Design review of a minibinder against a bacterial GyrI-like domain-containing protein

The starting design is a helical minibinder of 66 residues: MDVEEVIALIEELIEETESEKNKKFLRKALKMVKENPEEAMNKPALNVGLVAVAEDVEEQKRRRAQ

Its target is a bacterial GyrI-like domain-containing protein: MEQKFEIKDVESLEVAYLLYKGHISGAQKEFPNIFKSIGGEIMGSPFIIYRNIDQNTKIGEFELCMPSNVSPIGYGVGKKKLPSFKALSIIHEGSYDTMDETYMRIRNYIEKNKIEITGIFWEIFIKGPSPIFKGDPNKYITEIIFPLVER

Folding the sequences together gives this model.
């Protein structure tokens, strides 16, 4: 098994977003509402921006994002343009139950390579859970993005 | 669900929904599933959309049941 760590440019992106405060387990239930607010005009993978999270309680502040070029209507959903930035990118293949090991490897890589990160990170759901399809959690693909401090 | 069951579900939702926006999404989803079923069925954006449309159809049915 090979896990790749990559420094890459993340392109500027328009998103429909919902600021969510609470337990992370409730956050994903809001994505259908975001979808409805933009009339189904999705232009990419949904993702979550982790502004902060308490690792013990799993309570935090998140931005739930869907790429889109239309203005959302209703459900408390806003529109914004995310700037381009350089980031550390890591692909996690597997169930969310194994995510802690991936984050440990990320921390070690950051420390070893003396990488300066902002403290905010993204999880992009490239292949993920389906309430309709019984997927194999071991086949999920999540891209984890750590924006770098410029300089 | 297998691919044929997903196609049947999408076709049923196309027939049931009164929303032209939902029909547009469902026709796009149907094309994606027919052309590359494994890739389409593993896209979270597609799955979120199918859930959202199914919720709209259920709400539509509830309103019409009066």
């Amino acid at each position: 098994m090979e896990q790749k760590f990559e420094i890459k440019d993340v392109e500027s992106l328009e998103v429909a977003y919902l600021l969510y405060k609470g337990h992370i387990s409730g956050a994903q239930k809001e994505f259908p509402n975001i979808f409805k607010s933009i009339g189904g005009e999705i232009m990419g993978s949904p993702f979550i921006i982790y502004r902060n999270i308490d690792q013990n309680t799993k309570i935090g502040e998140f931005e739930l994002c869907m790429p889109s070029n239309v203005s959302p209507i209703g459900y408390g959903v806003g529109k914004k343009k995310l700037p381009s930035f350089k980031a550390l990118s890591i692909i996690h293949e597997g169930s969310y139950d194994t995510m802690d090991e991936t984050y440990m490897r990320i921390r070690n890589y950051i420390e070893k390579n003396k990488i300066e990160i902002t403290g905010i990170f993204w999880e992009i759901f490239i292949k993920g859970p389906s309430p309709i399809f019984k997927g194999d959690p071991n086949k999920y693909i999540t891209e984890i993005i750590f924006p770098l401090v410029e300089r | 669900m297998d691919v044929e069951e997903v196609i049947a579900l999408i076709e049923e939702l196309i027939e049931e929904t009164e929303s032209e926006k939902n029909k547009k999404f469902l026709r796009k989803a149907l094309k994606m599933v027919k052309e590359n079923p494994e890739e389409a069925m593993n896209k979270p954006a597609l799955n979120v959309g199918l859930v959202a449309v199914a919720e709209d159809v259920e709400e539509q049915k509830r309103r019409r049941a009066q």

All structures and binding outcomes here are computed predictions, and none has been tested by experiment.

Helix 4 of the binder supplies most of the interface. Its Pro44 rests against target Pro46, Phe125, Ile126 and Lys127, and its Ala45 against target Ile42. Binder Val48, Val51 and Ala52 cover the target surface around Phe31, Pro32, Phe35 and Met66, while binder Glu55 and Asp56 pair with target Lys36. On one flank, binder Phe25 meets target Phe35 and binder Lys24 pairs with target Glu41. Elsewhere, binder Val6, Met41, Asn47 and Leu50 lie against the target loop carrying Ser130, Ile132 and Phe133.

Step 1. The binder is altered by p.Met41Lys, and its predicted grip stays about as it was. In helix 3, lysine lies against target Phe133 as methionine does, probably because both offer a long aliphatic stem. The starting design remains the best design so far.

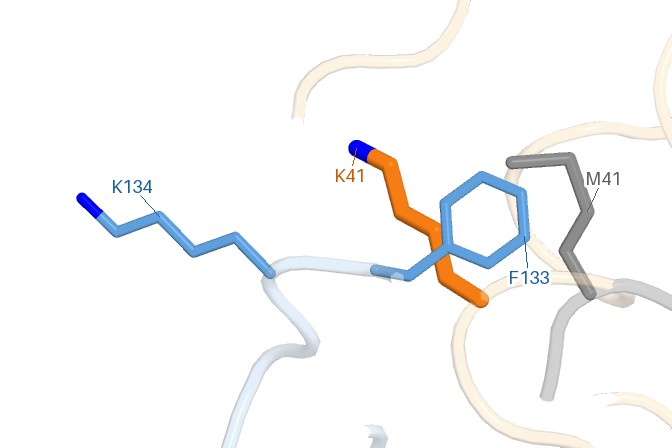
The p.Met41Lys replacement, with the old side chain in gray, the new one in orange, and target Phe133 and Lys134 in blue. In every panel, a dashed line is a polar contact in that particular model; the discussion ignores those that don't recur across predictions.

Step 2. The check on p.Ala45Arg shows predicted affinity going down. Alanine in helix 4 sits against target Ile42, whereas the arginine variant cannot be placed reliably on the target. A long, charged side chain may not fit this close contact, and alanine stays.

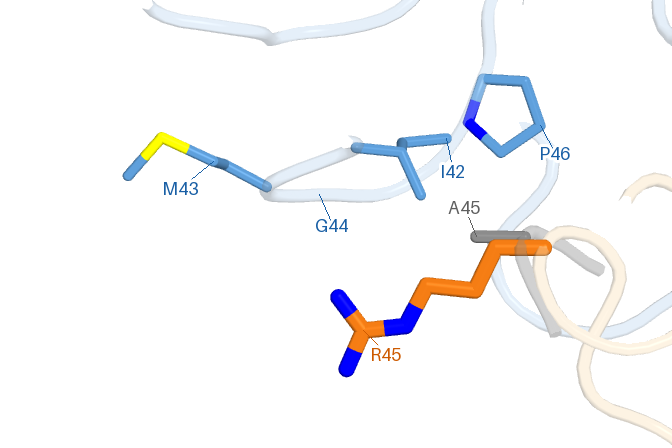
The p.Ala45Arg replacement beside target Ile42, Met43, Gly44 and Pro46.

Step 3. When it comes to p.Leu9Thr + p.Asp56Glu, modelled binding stays about where it was. Binder position 9, in helix 1, gives up a marginal contact with target Ile132. Binder Glu56 still touches target Lys36 but lacks the salt bridge that aspartate makes. These losses seem affordable together, but the pair is not kept.

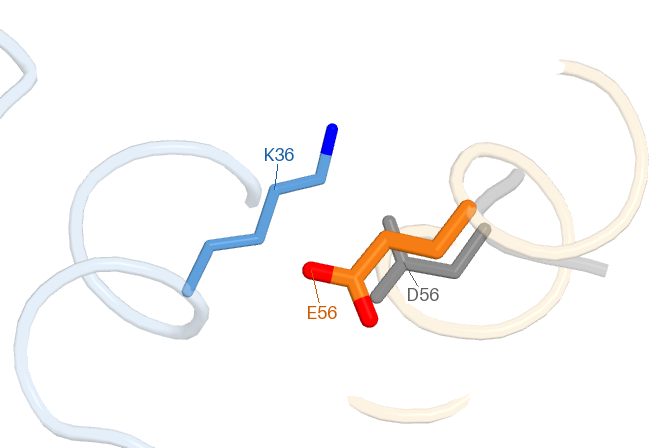
The p.Asp56Glu replacement beside target Lys36.

Step 4. The variant p.Asn42His gives a predicted gain in affinity. Asparagine at this helix 3 position touches only target Lys127. Histidine keeps that contact, reaches target Gly135, Lys139 and Tyr140, and hydrogen-bonds to the backbone of target Asp136, while its own backbone bonds to that of target Gly128. The flat, polar ring plausibly suits a loop offering both packing surface and exposed backbone. Binder Met1 also gains backbone bonds to target Ile132 and Lys134. This becomes the best design so far.

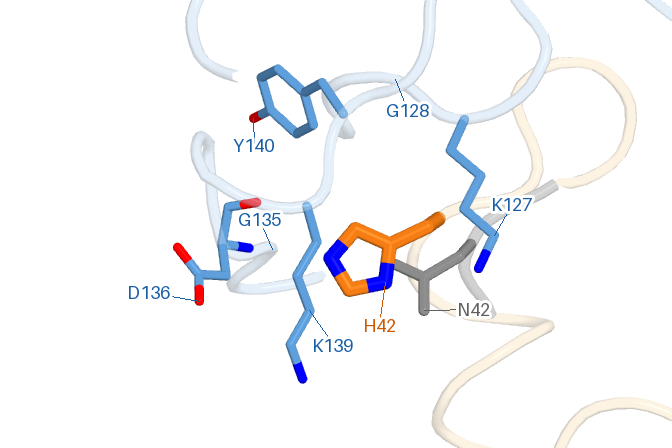
The p.Asn42His replacement among target Lys127, Gly128, Gly135, Asp136, Lys139 and Tyr140.

Step 5. The pair p.Ala40Met + p.His42Asn appears to impair modelled binding. Binder Asn42 holds target Lys127 and Gly128 but loses the rest of histidine's reach, and binder Met40 finds no stable partner where alanine grazes target Phe133. Undoing step 4 is the likely cost, although methionine's share is not separated. Both replacements are dropped.

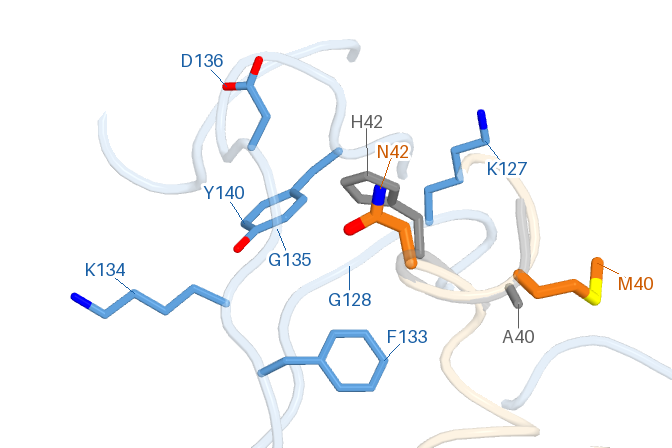
The p.Ala40Met + p.His42Asn replacements near target Lys127, Gly128, Phe133, Asp136 and Tyr140.

Step 6. If p.Phe25Trp + p.Glu38Asp is applied, binding is predicted to go up. Binder position 25, in helix 2, still meets target Phe35, and position 38, in helix 3, keeps its salt bridge to target Lys139. Binder Leu46 newly touches target Phe133. The broader indole may cover Phe35 better, but neither replacement can be credited alone. Both are carried forward.

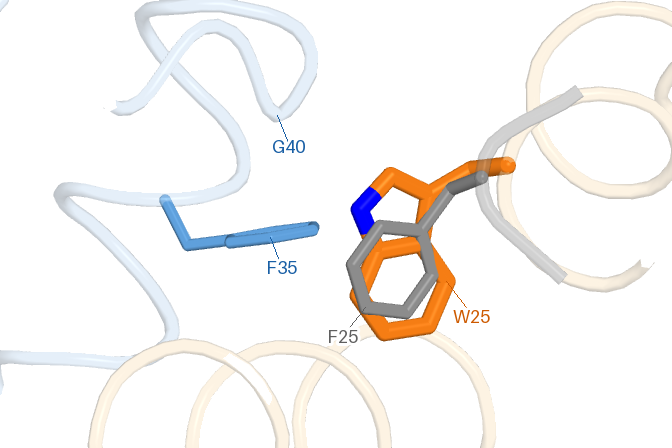
The p.Phe25Trp replacement beside target Phe35 and Gly40.

Step 7. Altering the binder by p.Leu9Val loosens its predicted grip. Neither side chain holds the target consistently, though binder Met1 loses its backbone bond to target Ile132 and binder Leu50 picks up target Phe133. The contacts leave the cause unclear, especially as the similarly shaped threonine is tolerated in step 3. Leucine stays.

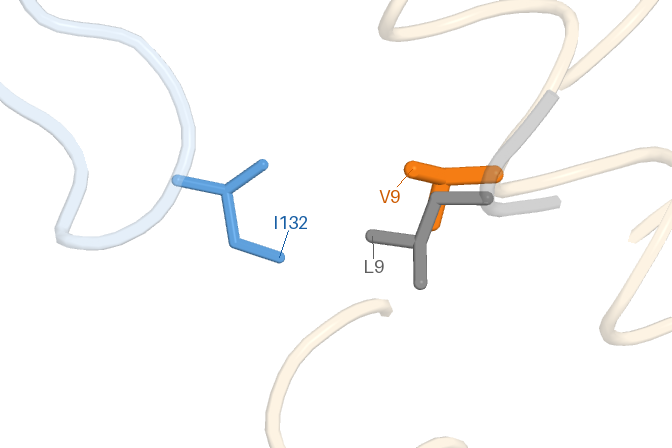
The p.Leu9Val replacement near target Ile132.

Step 8. For p.Trp25Tyr, predicted affinity comes back lower. Both rings lie against target Phe35, so the difference may come from tyrosine's smaller face or its polar hydroxyl. This supports a role for tryptophan in step 6 without proving it, and tryptophan is retained.

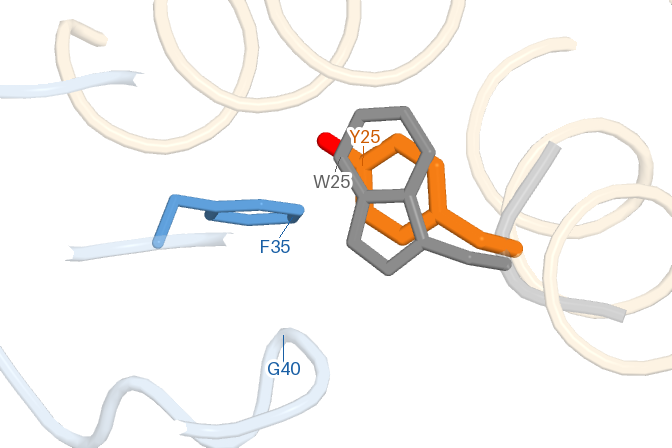
The p.Trp25Tyr replacement beside target Phe35 and Gly40.

Step 9. As for p.Lys43Asp, modelled binding gets better. The position lies in the loop before helix 4 and makes no lasting target contact in either form. Binder Met41 gains target Gly135, while binder Leu46 loses target Phe133. Direct contacts do not explain the gain, but a negative charge may suit a segment whose neighbors face target Lys127 and Lys139. Aspartate is carried forward.

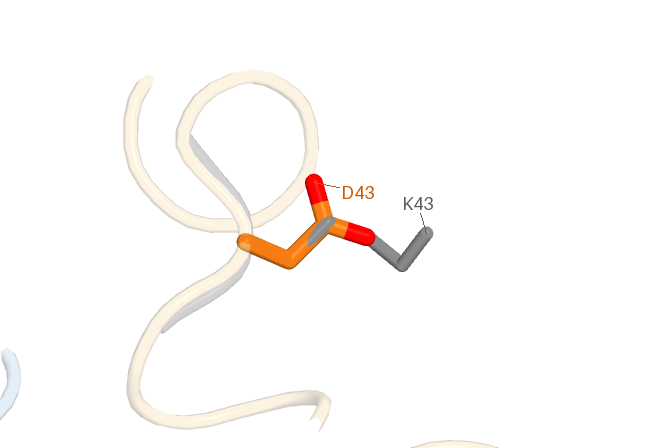
The p.Lys43Asp replacement, with no target residue close enough to draw.

Step 10. The variant p.Met41Lys, made on the best design so far, yields a predicted affinity gain. Lysine keeps target Phe133 and gives up target Gly135, and binder Asp38 loses its salt bridge to target Lys139, so the contacts offer no clear reason. The same replacement is neutral in step 1, which suggests a dependence on context, perhaps on the new binder Asp43 nearby. Lysine is kept.

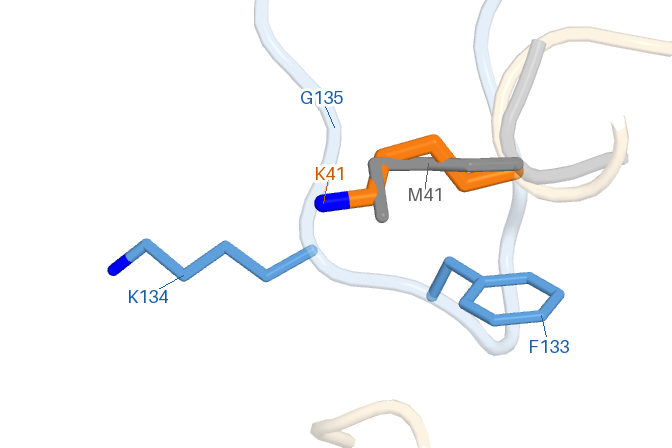
The p.Met41Lys replacement beside target Phe133, Lys134 and Gly135.

Step 11. The replacement p.Asp2Thr appears to have little effect on computed binding. Neither residue engages the target from this loop at the binder's amino terminus, which fits the result. The best design so far is unchanged.

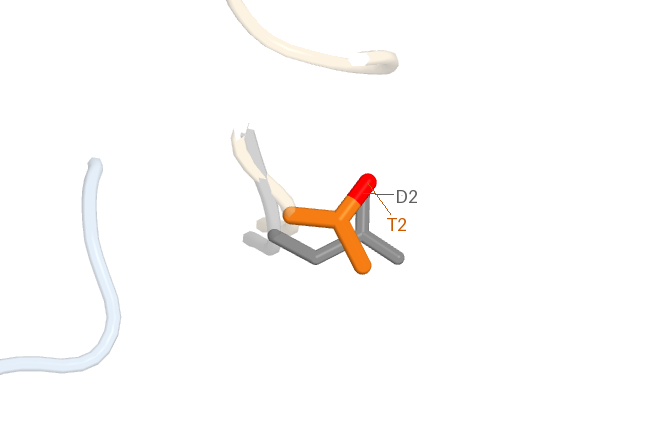
The p.Asp2Thr replacement, with no target residue within drawing range.

Step 12. If p.Leu50Glu + p.Asp56Ser is applied, binding is expected to fall sharply. Beforehand, these helix 4 residues rest on target Ile132 and Lys36 respectively; afterwards, no dependable bound arrangement emerges. A carboxylate facing the nonpolar Ile132 is a plausible cause, though serine may contribute. Neither is kept.

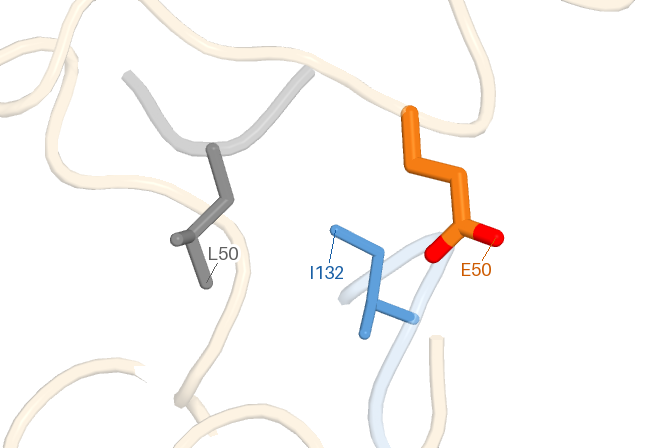
The p.Leu50Glu replacement beside target Ile132, with the variant laid onto the earlier design's pose.

Step 13. The binder is altered by p.Val6Glu + p.Leu50Met, and its predicted grip loosens greatly. Binder Glu6, in helix 1, touches target Ile132 and Phe133 as valine does, but brings a charge to that oily surface. Binder Met50 loses leucine's hold on Ile132, and binder Val33 parts from Phe133. Either replacement could spoil the hydrophobic cover of this target loop, and both are discarded.

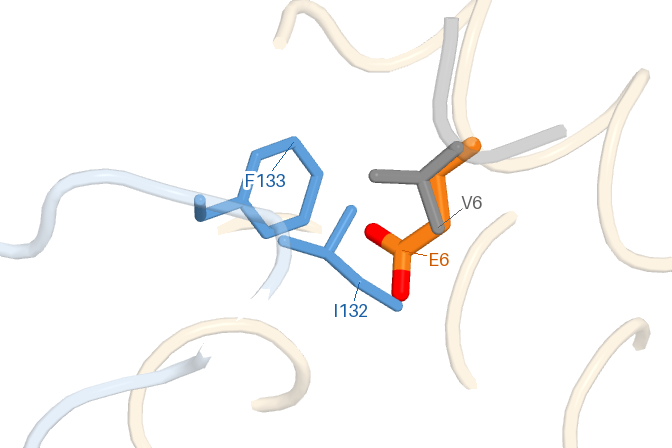
The p.Val6Glu replacement beside target Ile132 and Phe133.

Step 14. The check on p.Asn47Asp + p.Glu55Tyr shows predicted affinity far down. In helix 4, Asp47 trades asparagine's hydrogen bond to target Ser130 for one to the backbone of target Ile132, and touches more of the loop. Binder Tyr55 loses the salt bridge to target Lys36, and binder Glu39 loses its own to target Lys127. Lost charge pairing, a partly buried aspartate, or both may be responsible. The pair is dropped.

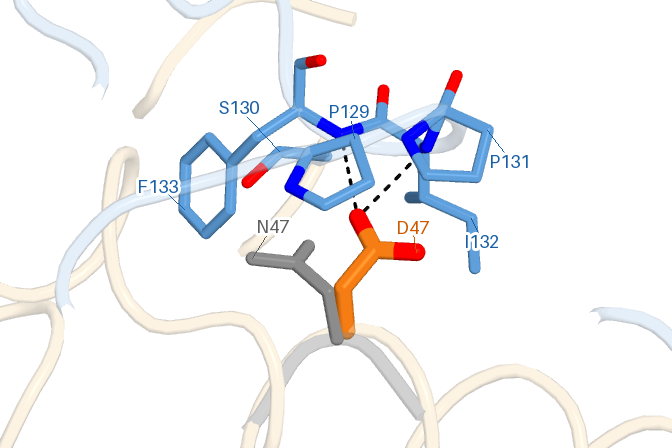
The p.Asn47Asp replacement along the target loop from Pro129 to Phe133.

Step 15. With p.Asn47Ser, modelled binding stays about level. Serine touches and hydrogen-bonds to target Ser130 just as asparagine does, so a smaller neutral, polar side chain seems sufficient. The best design so far keeps asparagine.

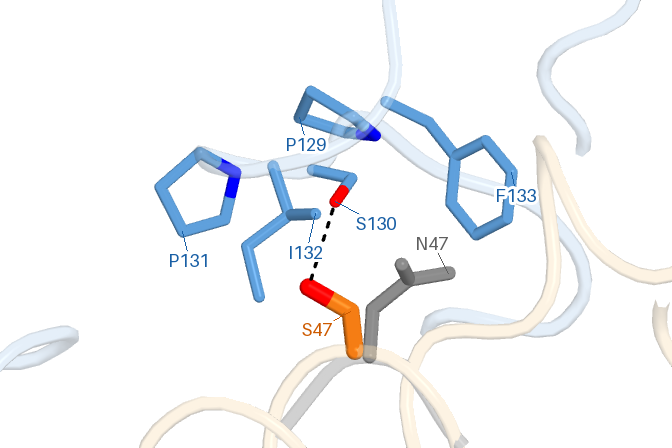
The p.Asn47Ser replacement along the target loop from Pro129 to Phe133.

Step 16. The variant p.Lys41Tyr + p.Asp56Glu gives a predicted loss of affinity. The two positions keep their respective target partners, Phe133 and Lys36. Binder Asp38 even regains its salt bridge, and binder Leu46 and Asn47 reach Phe133. The contacts do not account for the loss, and neither replacement is isolated or kept.

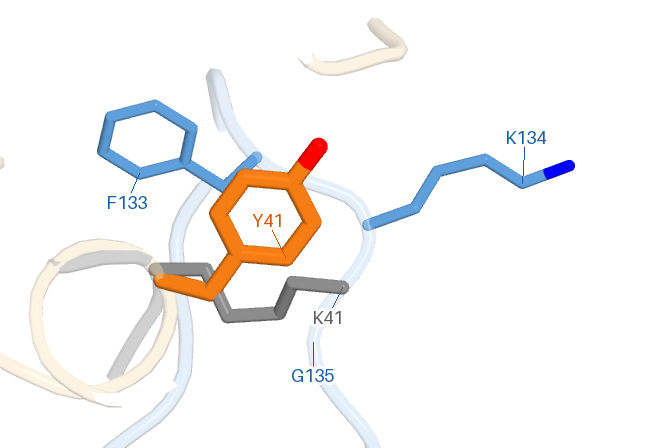
The p.Lys41Tyr replacement beside target Phe133, Lys134 and Gly135.

Step 17. The pair p.Met1His + p.Ala45Trp appears to impair predicted binding severely. Binder His1 preserves the backbone bonds to target Ile132 and Lys134 but loses methionine's packing against Ile132. Binder Trp45 extends beyond target Ile42 to Gly44, Ser45, Pro46 and Met66, and bonds to the Gly44 backbone. That wider reach may reflect crowding in a space suited to alanine, though histidine could share the cost. Both are discarded.

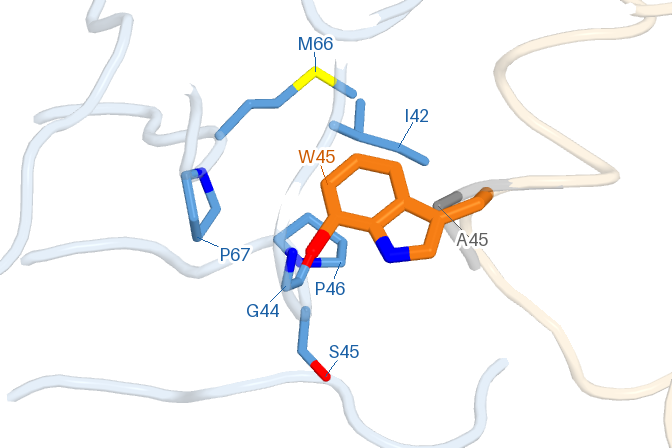
The p.Ala45Trp replacement among target Ile42, Gly44, Ser45, Pro46, Met66 and Pro67.

Step 18. If p.Ala45Leu is applied, computed binding goes down. Leucine keeps target Ile42 and adds target Pro46. Charged, aromatic and aliphatic replacements here all occur in poorer variants, so size is the likely common problem. Alanine stays.

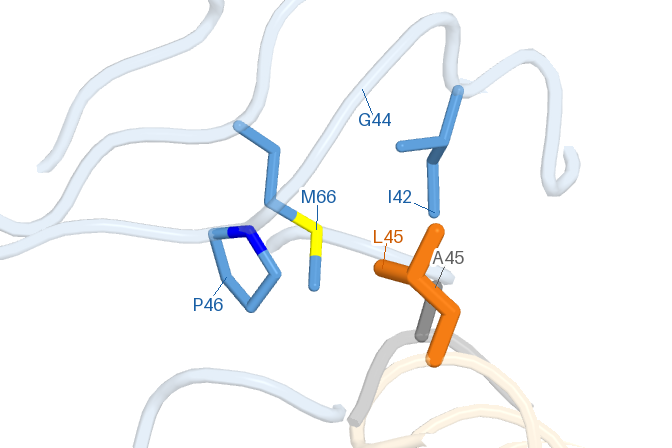
The p.Ala45Leu replacement among target Ile42, Gly44, Pro46 and Met66.

Step 19. Altering the binder by p.Asn22Phe + p.Asn47Ser tightens its predicted grip. In helix 2, Asn22 has no regular target partner, whereas Phe22 lies across target Phe35, Lys36 and Gly39. Binder Ser47 preserves the hydrogen bond to target Ser130, while binder Asp56 leaves Lys36 and binder Met1 loses its bond to target Lys134. Serine alone is neutral on the same design in step 15, so the gain probably comes from the new ring covering more of the target helix. Both replacements are kept.

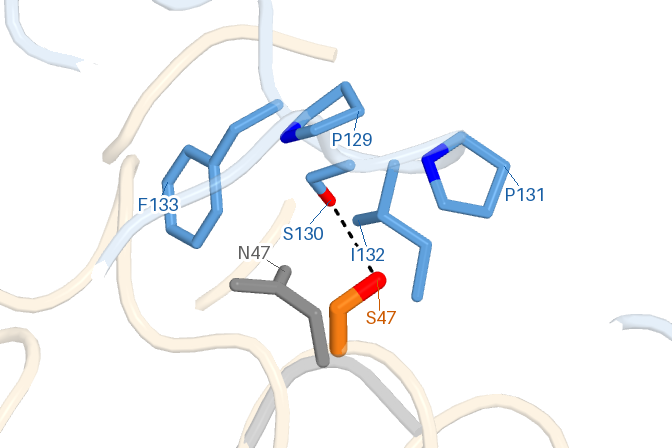
The p.Asn47Ser replacement beside target Pro129, Ser130, Pro131, Ile132 and Phe133.

The best design overall is the product of step 19: MDVEEVIALIEELIEETESEKFKKWLRKALKMVKENPDEAKHDPALSVGLVAVAEDVEEQKRRRAQ

It carries p.Asn22Phe + p.Phe25Trp + p.Glu38Asp + p.Met41Lys + p.Asn42His + p.Lys43Asp + p.Asn47Ser. Its predicted binding is far better than that of the starting design, and its interface is modelled with confidence.

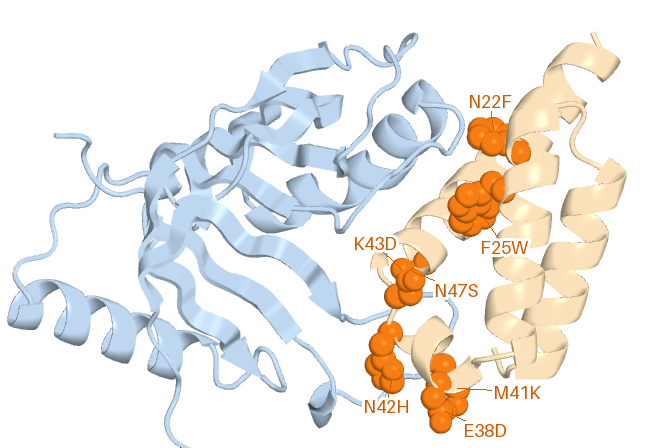
The whole final complex, with the target in pale blue, the binder in pale orange, and side chains that differ from the start as orange spheres.

Against this target, the predictions favor a closely seated helix 4, with compact nonpolar residues at binder positions 44, 45, 48, 51 and 52, of which only Ala45 is probed here. Around target Phe35 they favor aromatic cover from binder Phe22 and Trp25. The target loop appears to want hydrophobic partners for Ile132 and Phe133, such as binder Val6 and Leu50, together with polar ones: histidine at binder position 42 for the stretch around Asp136, and asparagine or serine at binder position 47 for Ser130. Binder Asp43 and Lys41 are favored for less clear reasons, the lysine only in the later context, and binder Glu55 seems worth keeping opposite target Lys36.

The predictions argue against bulk at binder position 45, tyrosine at 25 and valine at 9. On the weaker evidence of paired replacements, they also argue against acidic residues at binder positions 6, 47 and 50. Extra contacts alone are a poor guide, since several variants that touch more of the target are predicted to bind it less well.